# Reshaping a minibinder against a HEPN domain protein

The target is a HEPN domain-containing protein from Chloroflexota, possibly just one domain of it. The site is a mostly helical face, where alanines and larger hydrophobic residues lie alongside polar side chains and a cluster of arginines.

Target sequence: MHLSSDTQGALGLFAEAAQDMATASVELSLGRHFACVDFCNQAAEKAAQAVSLLRFGRRTTYDHDLRALGSQVGAPNDILPEMERLTPFHPEAFYADTPPEEADEVINAEQAGSYVQSARKILRWARSIVLSV

Starting minibinder, 79 residues: MSEIIEFLDALIEYDKPKIVKKAREMEEKFVKDGDDIFKSFIYNNPEKFKKFLQILKKSSQDEEFAKPFQSFFNKMVGI

This is the structural model for those sequences.
């Protein structure tokens, strides 16, 4: 069976998001809490862009606002708050207010774990679309 | 295809025993045309998958966990 290039691109992006989630869990276990949530942010973006490729044949331009990205690609109302929670953890936004050496003290292990759960919820939604083809 | 889907699910949930099991099953059952998701997963992102394996190996301190991924990657990309 041959998949369209958009479907293959979406599957590839989603697989990268899943790898980022495993990496986030590794970083959490090592006490690297910001690295953990950074990977959660990246995973959420890749999951949404995989949906964008399937639905629109292209990635969606956005300005680091994951809630806006989710809305544009059709994420449901229970997913959009999870994307909003992860939006601040893009490195350029976060390090503007927090020195890198202090980042792991700003985000504790419990908070990082809750962000992992937010990203999992987003990926499960995206999975239902991307891996159903 | 279900092995790849279950592998991705295990990565998302970080279910280490299941990750290892599914990696080994895919290694044993490498299938060509009937597994287009698998091909997209491996062939579209081989360098990112290699980096992912290195991160797991370096960060886990659990070499028994990391070894199946390296074997799986070598077979899939080294073909």
């Amino acid at each position: 069976m041959h998949l369209s290039s958009d479907t293959q691109g979406a599957l590839g992006l989603f697989a990268e998001a899943a790898q980022d989630m495993a990496t986030a869990s590794v970083e959490l276990s090592l006490g690297r809490h910001f690295a953990c949530v950074d990977f959660c942010n990246q995973a959420a973006e890749k999951a949404a862009q995989a949906v964008s490729l399937l639905r629109f044949g292209r990635r969606t331009t956005y300005d680091h606002d994951l809630r806006a990205l989710g809305s544009q690609v059709g994420a449901p109302n229970d997913i959009l708050p999870e994307m909003e929670r992860l939006t601040p953890f893009h490195p350029e936004a976060f390090y503007a207010d927090t020195p890198p050496e202090e980042a792991d003290e700003v985000i504790n292990a419990e908070q990082a774990g809750s962000y992992v759960q937010s990203a999992r919820k987003i990926l499960r939604w995206a999975r239902s679309i991307v891996l159903s083809v | 295809m279900s092995e790849i889907i279950e592998f991705l699910d295990a990565l998302i949930e970080y279910d280490k025993p299941k990750i290892v099991k599914k990696a080994r099953e895919m290694e044993e059952k490498f299938v060509k045309d009937g597994d287009d998701i698998f091909k997209s997963f491996i062939y579209n992102n081989p360098e990112k998958f290699k980096k992912f394996l290195q991160i797991l190996k370096k960060s886990s301190q659990d070499e028994e966990f990391a070894k199946p991924f390296q074997s799986f990657f070598n077979k899939m990309v080294g073909i």

Binder helix 1 lays L8, L11 and I12 around target A18, while its D9 and E13 pair with target R127, R120 and R124. Helix 4 covers target Q19, A22 and T23. All structures and outcomes here are computed predictions, untested by experiment.

Every swap is in the binder. Each mutant is built on the best design so far and compared with it, and its swaps are dropped unless I say they carry forward.

## Helix 1 and the loops at 14 and 41

Y14→F/F41→Q likely leaves complex formation about the same. Without its hydroxyl, the ring at 14 still covers target A22, S25 and V26. Binder Q41 gives up the phenylalanine's packing on target A15 and Q19 and only grazes G12. Either both losses are tolerable or the swaps offset each other, and the starting design stays.

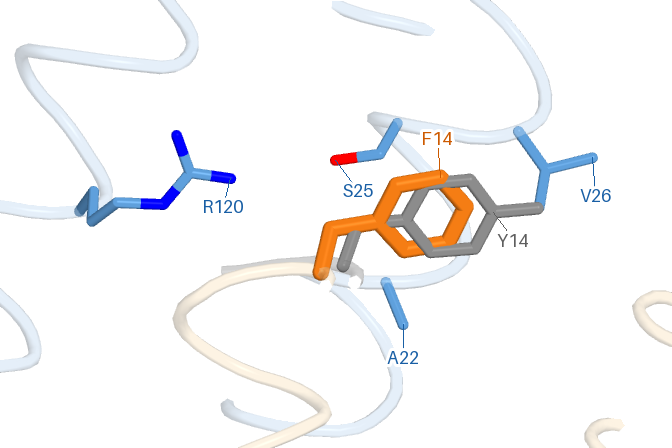
Y14→F beside target A22, S25, V26 and R120, with the old side chain gray, the new one orange and target residues blue. Dashes in these pictures mark polar contacts in a single prediction; only those that persist from model to model count as bonds in the text.

The I5→F/F41→Q/F73→E mutant is predicted to leave this binder better able to bind the target. The larger F5 keeps target L131 and also reaches target L11, plausibly covering more hydrophobic surface. Binder Q41 only brushes the target, and position 73 has no stable contact before or after. The credit can't be divided, and all three swaps carry forward.

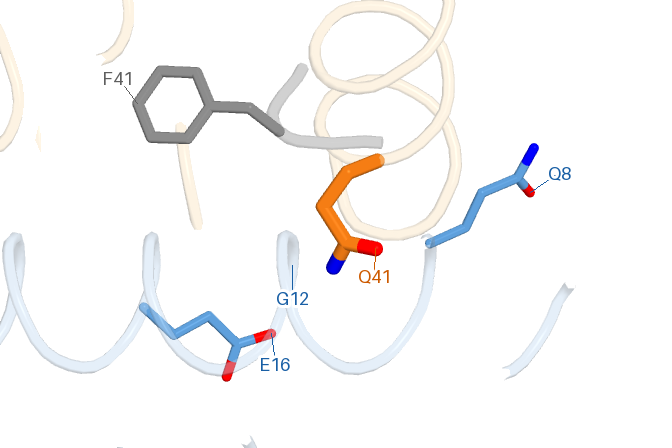
F41→Q near target Q8, G12 and E16, with the old binder laid onto the new pose.

Against the best design so far, M1→I/L11→F/Y14→F/Q41→K likely loses heavily on binding. The binder can't be placed reliably, so there are no new contacts to read. Its L11 normally sits against target A18, Q19 and A22, where a rigid ring may be too bulky, though the other swaps could contribute.

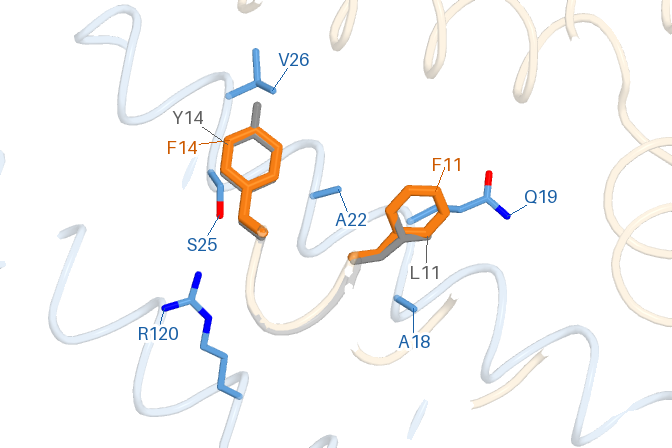
Y14→F and L11→F with target A18, Q19, A22, S25, V26 and R120.

## Helix 4 and target Q19

M1→T/F52→H/I55→M/L56→A improves predicted affinity for the target. Binder H52 trades the phenylalanine's contact with target A22 for A15 and adds a hydrogen bond to target Q19. Position 55 moves from target T23 and V26 onto Q19, and binder S59 also hydrogen-bonds to that glutamine. Binder A56 skims it, while T1 stays off the interface. My inference is that the shifted helix suits the amide by giving it polar partners. All four swaps carry forward.

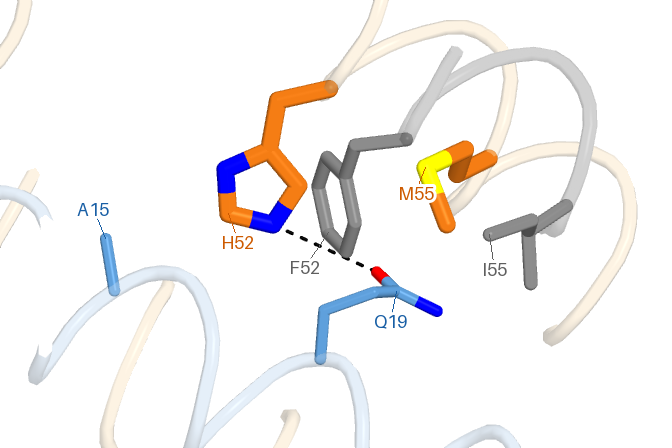
F52→H and I55→M with target A15 and Q19, the old binder laid onto the new pose.

## In and around helix 1

If I4→Y/Y14→F is engineered into this binder, the target should find it a far looser partner, as modelled. Position 14 keeps its packing, but binder Y4 now grazes target A15. The pose moves, costing binder H52 its hydrogen bond and I42 its contact with target L11. The damage may therefore lie away from the swaps themselves.

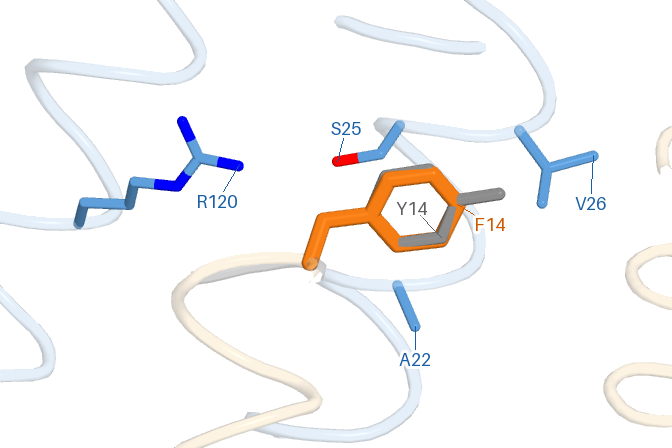
Y14→F with target A22, S25, V26 and R120.

One would expect Y14→F/V31→G/E47→T to bind more weakly than the best design so far. The contacts don't explain it, since the ring at 14 keeps its partners and positions 31 and 47 have none. Glycine may destabilize helix 2, or the missing hydroxyl may matter in this setting.

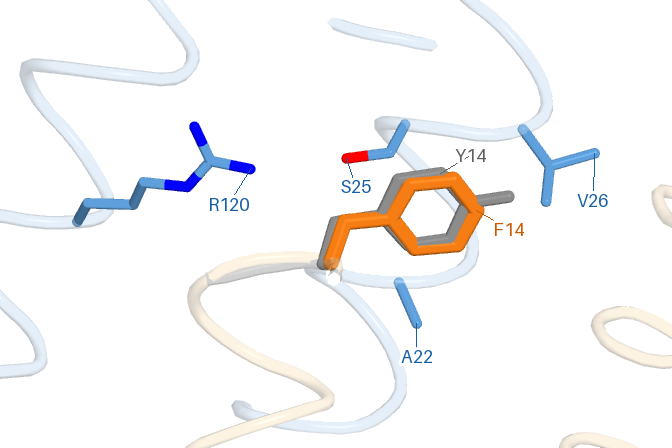
Y14→F alongside target A22, S25, V26 and R120.

F5→Y/L11→V/I12→A/E13→D likely disfavors complex formation strongly. No trustworthy pose emerges. Binder I12 normally nestles among target F14, A18 and L123, and E13 reaches target R124. Shortening three consecutive interface side chains probably leaves both the packing and the salt bridge short of their partners.

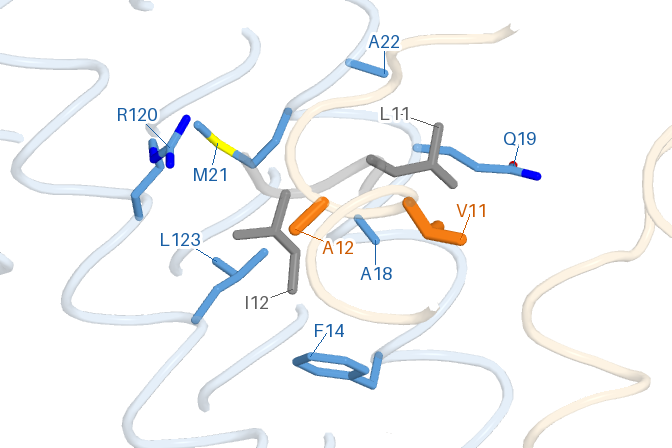
I12→A and L11→V with target F14, A18, Q19, M21, A22, R120 and L123.

The L8→I/D9→N/L11→Q/A56→Q mutant is predicted to be less able to bind. Neutral N9 hydrogen-bonds to target R127 but forfeits the salt bridge, and binder I8 exchanges target L131 for F14. Binder Q11 keeps the leucine's neighbors, putting an amide against alanines, while Q56 makes only glancing contacts. Lost charge pairing and a poorer hydrophobic match are both plausible costs.

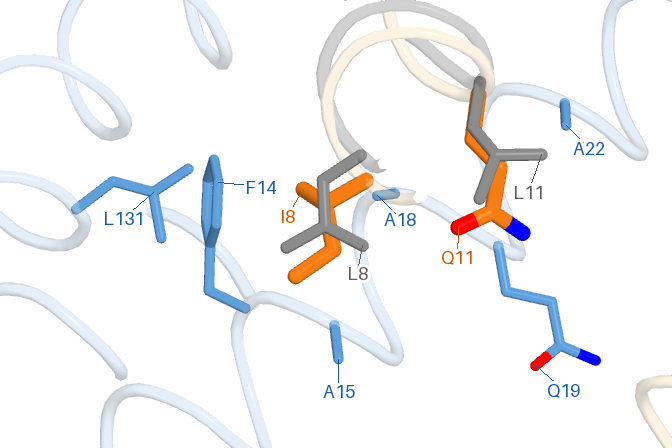
L11→Q and L8→I with target F14, A15, A18, Q19, A22 and L131.

Against the best design so far, E13→W/N44→Q likely loses on binding by a wide margin. Tryptophan lies against target R120 and R124 but cannot make the glutamate's salt bridge, and position 44 still just brushes target Q8. Binder S59 also loses its bond to target Q19. This suggests that the arginines prefer a countercharge to extra surface.

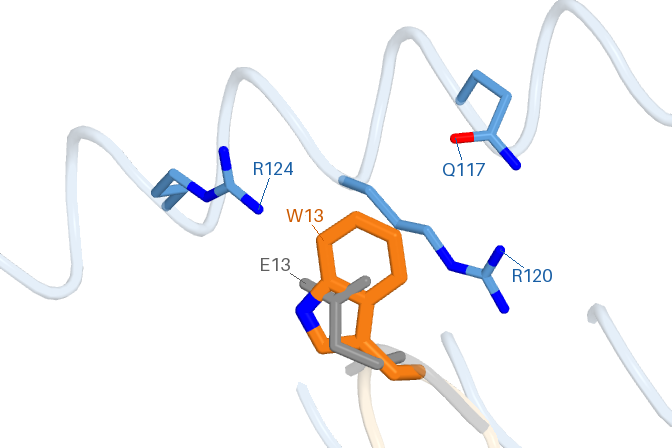
E13→W with target Q117, R120 and R124.

L11→N/Y14→H/Q41→H sharply weakens predicted affinity, and the complex has no dependable arrangement. Binder L11 and Y14 ordinarily cover the target from A18 to V26, and Q41 rests on target L3. Smaller, more polar residues at 11 and 14 probably suit that largely nonpolar strip poorly.

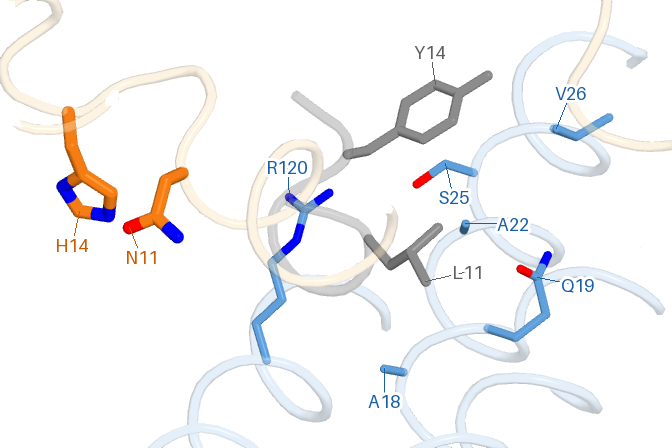
Y14→H and L11→N laid onto the earlier pose, with target A18, Q19, A22, S25, V26 and R120.

With L8→G/I12→V/Q41→S/I42→H built in, the binder is expected to be a much looser partner. Its placement becomes uncertain. Glycine removes the side chain covering target A15, A18 and L131, valine trims position 12, and histidine replaces a hydrophobic contact with target L11. Lost packing and a floppier helix 1 could both be responsible.

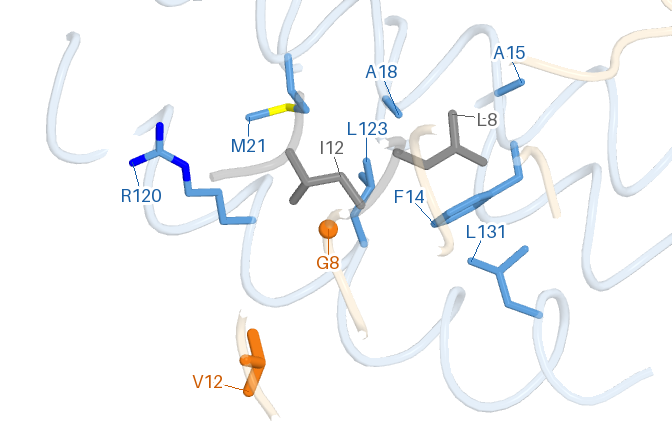
I12→V and L8→G laid onto the earlier pose, with target F14, A15, A18, M21, R120, L123 and L131.

One would expect F5→L/D9→Q/N44→S to bind far more weakly than the best design so far. Binder L5 still meets target L131, and S44 gains a hydrogen bond to target E16. Binder Q9 lies against target R127 and hydrogen-bonds to it, but the salt bridge is gone. As with asparagine here, the missing charge is a reasonable suspect.

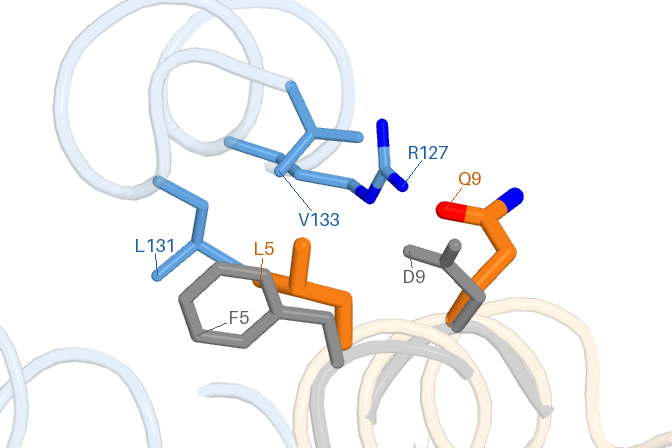
F5→L and D9→Q with target R127, L131 and V133.

## Position 41 and helix 4

Q41→R/A56→M likely disfavors complex formation. Binder R41 leaves target L3 and scarcely reaches G12, while M56 settles on target V26. Binder M55 and S59 let go of target Q19, and binder K48 ends up near target K46, a repulsive pairing. The new packing seems not to repay those changes.

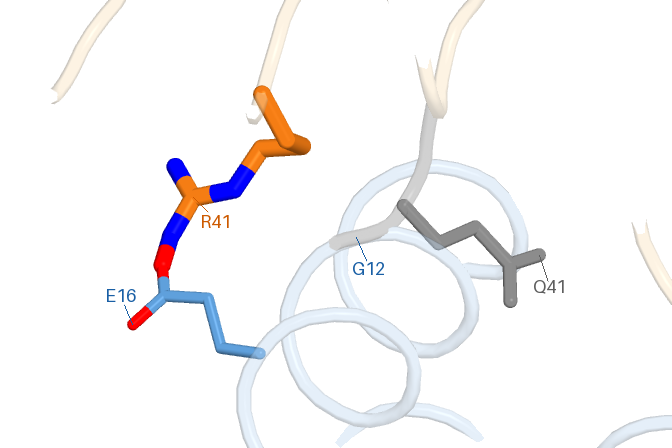
Q41→R near target G12 and E16, with the old binder laid onto the new pose.

## The arginines and the neighboring hydrophobic patch

The L11→Q/E13→Y/N44→H mutant is predicted to be far less able to bind. Binder Q11 adds a backbone hydrogen bond with target A22, and H44 grazes target E16. However, Y13 offers target R124 only a hydrogen bond in place of a salt bridge, and binder H52 and S59 both lose their bonds to target Q19. Again, an aromatic residue seems a poor substitute for the acid.

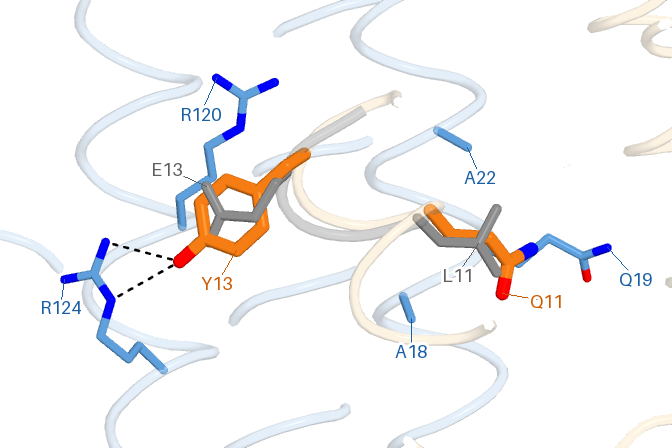
L11→Q and E13→Y with target A18, Q19, A22, R120 and R124.

Against the best design so far, F5→V/I12→D/Q41→F likely loses badly on binding. There is no convincing pose to inspect. Aspartate would bring a charge to the greasy patch of target F14, A18 and L123, where shedding its water should be costly. The smaller valine at 5 may lose packing too.

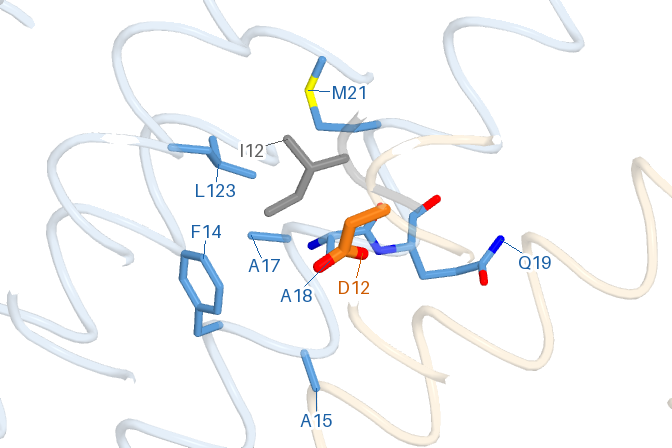
I12→D laid onto the earlier pose, with target F14, A15, A17, A18, Q19, M21 and L123.

## The binder's body and the interface rim

P17→E/E47→T improves computed affinity for the target. Neither position holds a target contact before or after, so the effect looks indirect, perhaps through replacing a proline in helix 2. As the pose adjusts, binder F5 regains target L11 and F65 forms a backbone hydrogen bond with target R32. Binder E13 trades its backbone bond to target R120 for packing. Both swaps carry forward.

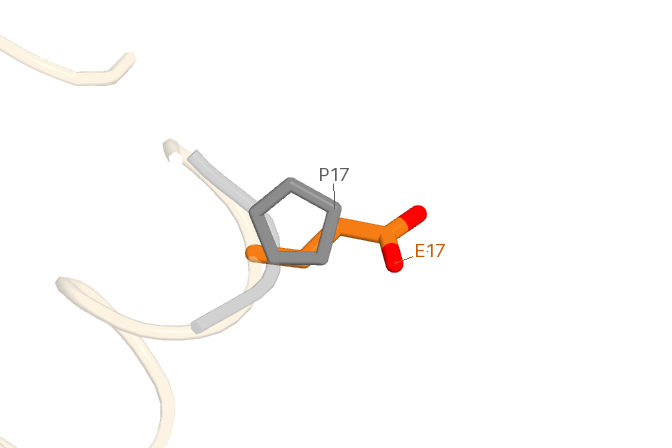
P17→E, with no target residue close enough to draw.

If T1→M/Y14→F/M55→L goes in, the target is predicted to find the binder a far looser partner. Position 1 stays off the interface and the ring at 14 keeps its neighbors. Binder L55 leaves target Q19 for a faint touch on T23, while binder S59 loses Q19 and H52 loses target A15. A disturbed helix 4 is one plausible cause.

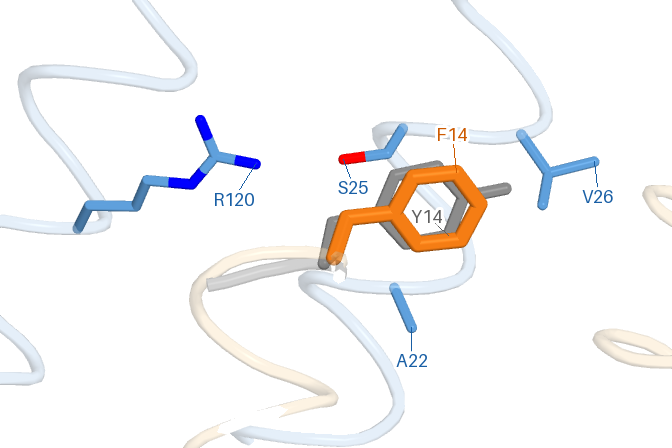
Y14→F next to target A22, S25, V26 and R120.

One would expect K21→E/D36→M/F49→V to bind much more weakly than the best design so far. None of these positions steadily touches the target in either form, yet binder H52 loses both its packing and its hydrogen bond with target Q19. Perhaps binder F49 supports helix 4 in a way that valine cannot.

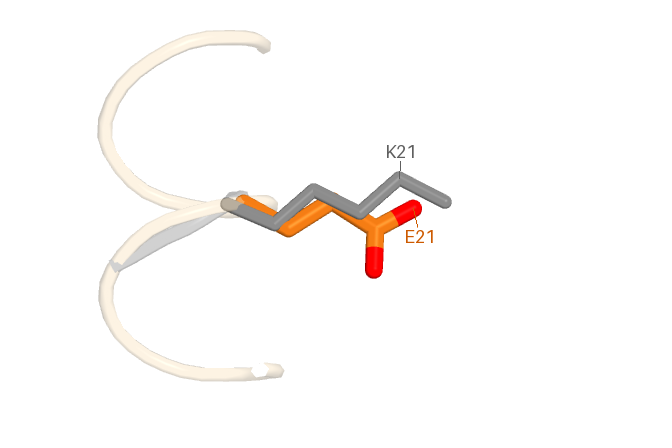
K21→E, with no target residue close enough to draw.

## The whole interface

The best design overall is the P17→E/E47→T mutant, which has a confidently modelled interface and is predicted to bind far better than the start. In full, it carries M1→T/I5→F/P17→E/F41→Q/E47→T/F52→H/I55→M/L56→A/F73→E.

Final sequence: TSEIFEFLDALIEYDKEKIVKKAREMEEKFVKDGDDIFKSQIYNNPTKFKKHLQMAKKSSQDEEFAKPFQSFENKMVGI

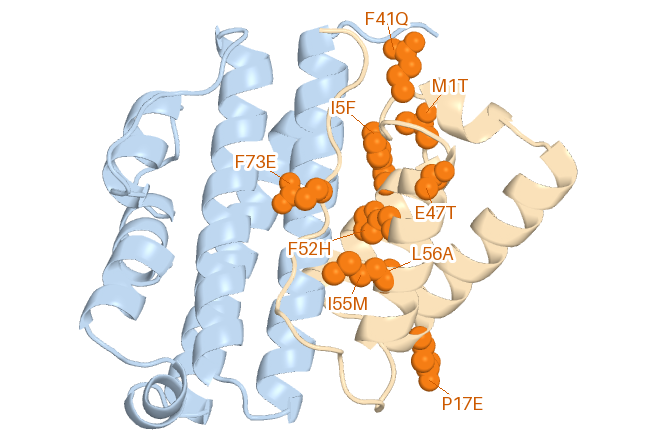
The final complex, with the target pale blue, the binder pale orange and side chains that differ from the start as orange spheres.

Since the swaps always come in groups, preferences at single positions are inferences. The predictions favor a hydrophobic face on helix 1, with binder F5 spanning target L11 and L131, and binder L8, L11 and I12 around target A18. Binder Y14 extends that cover to target V26. Acids are favored at 9 and 13, with D9 facing target R127 and E13 facing target R120 and R124.

On helix 4, the predictions favor surrounding target Q19 with hydrogen bonds from H52 and S59 and packing from M55, with a small residue at 56. At the edges, binder Q41 bonds to target L3 and Q8, and I42 covers target L11. In the binder's tail, F69 rests on target E27 and F39, and F72 on target E16 and Q19.

The predictions disfavor mutants that shrink the hydrophobic face or make it polar, neutralize either acid, or pull helix 4 off target Q19. No mutant replacing binder Y14 comes out ahead. Take care with swaps away from the interface as well, because they may move the side chains that carry it.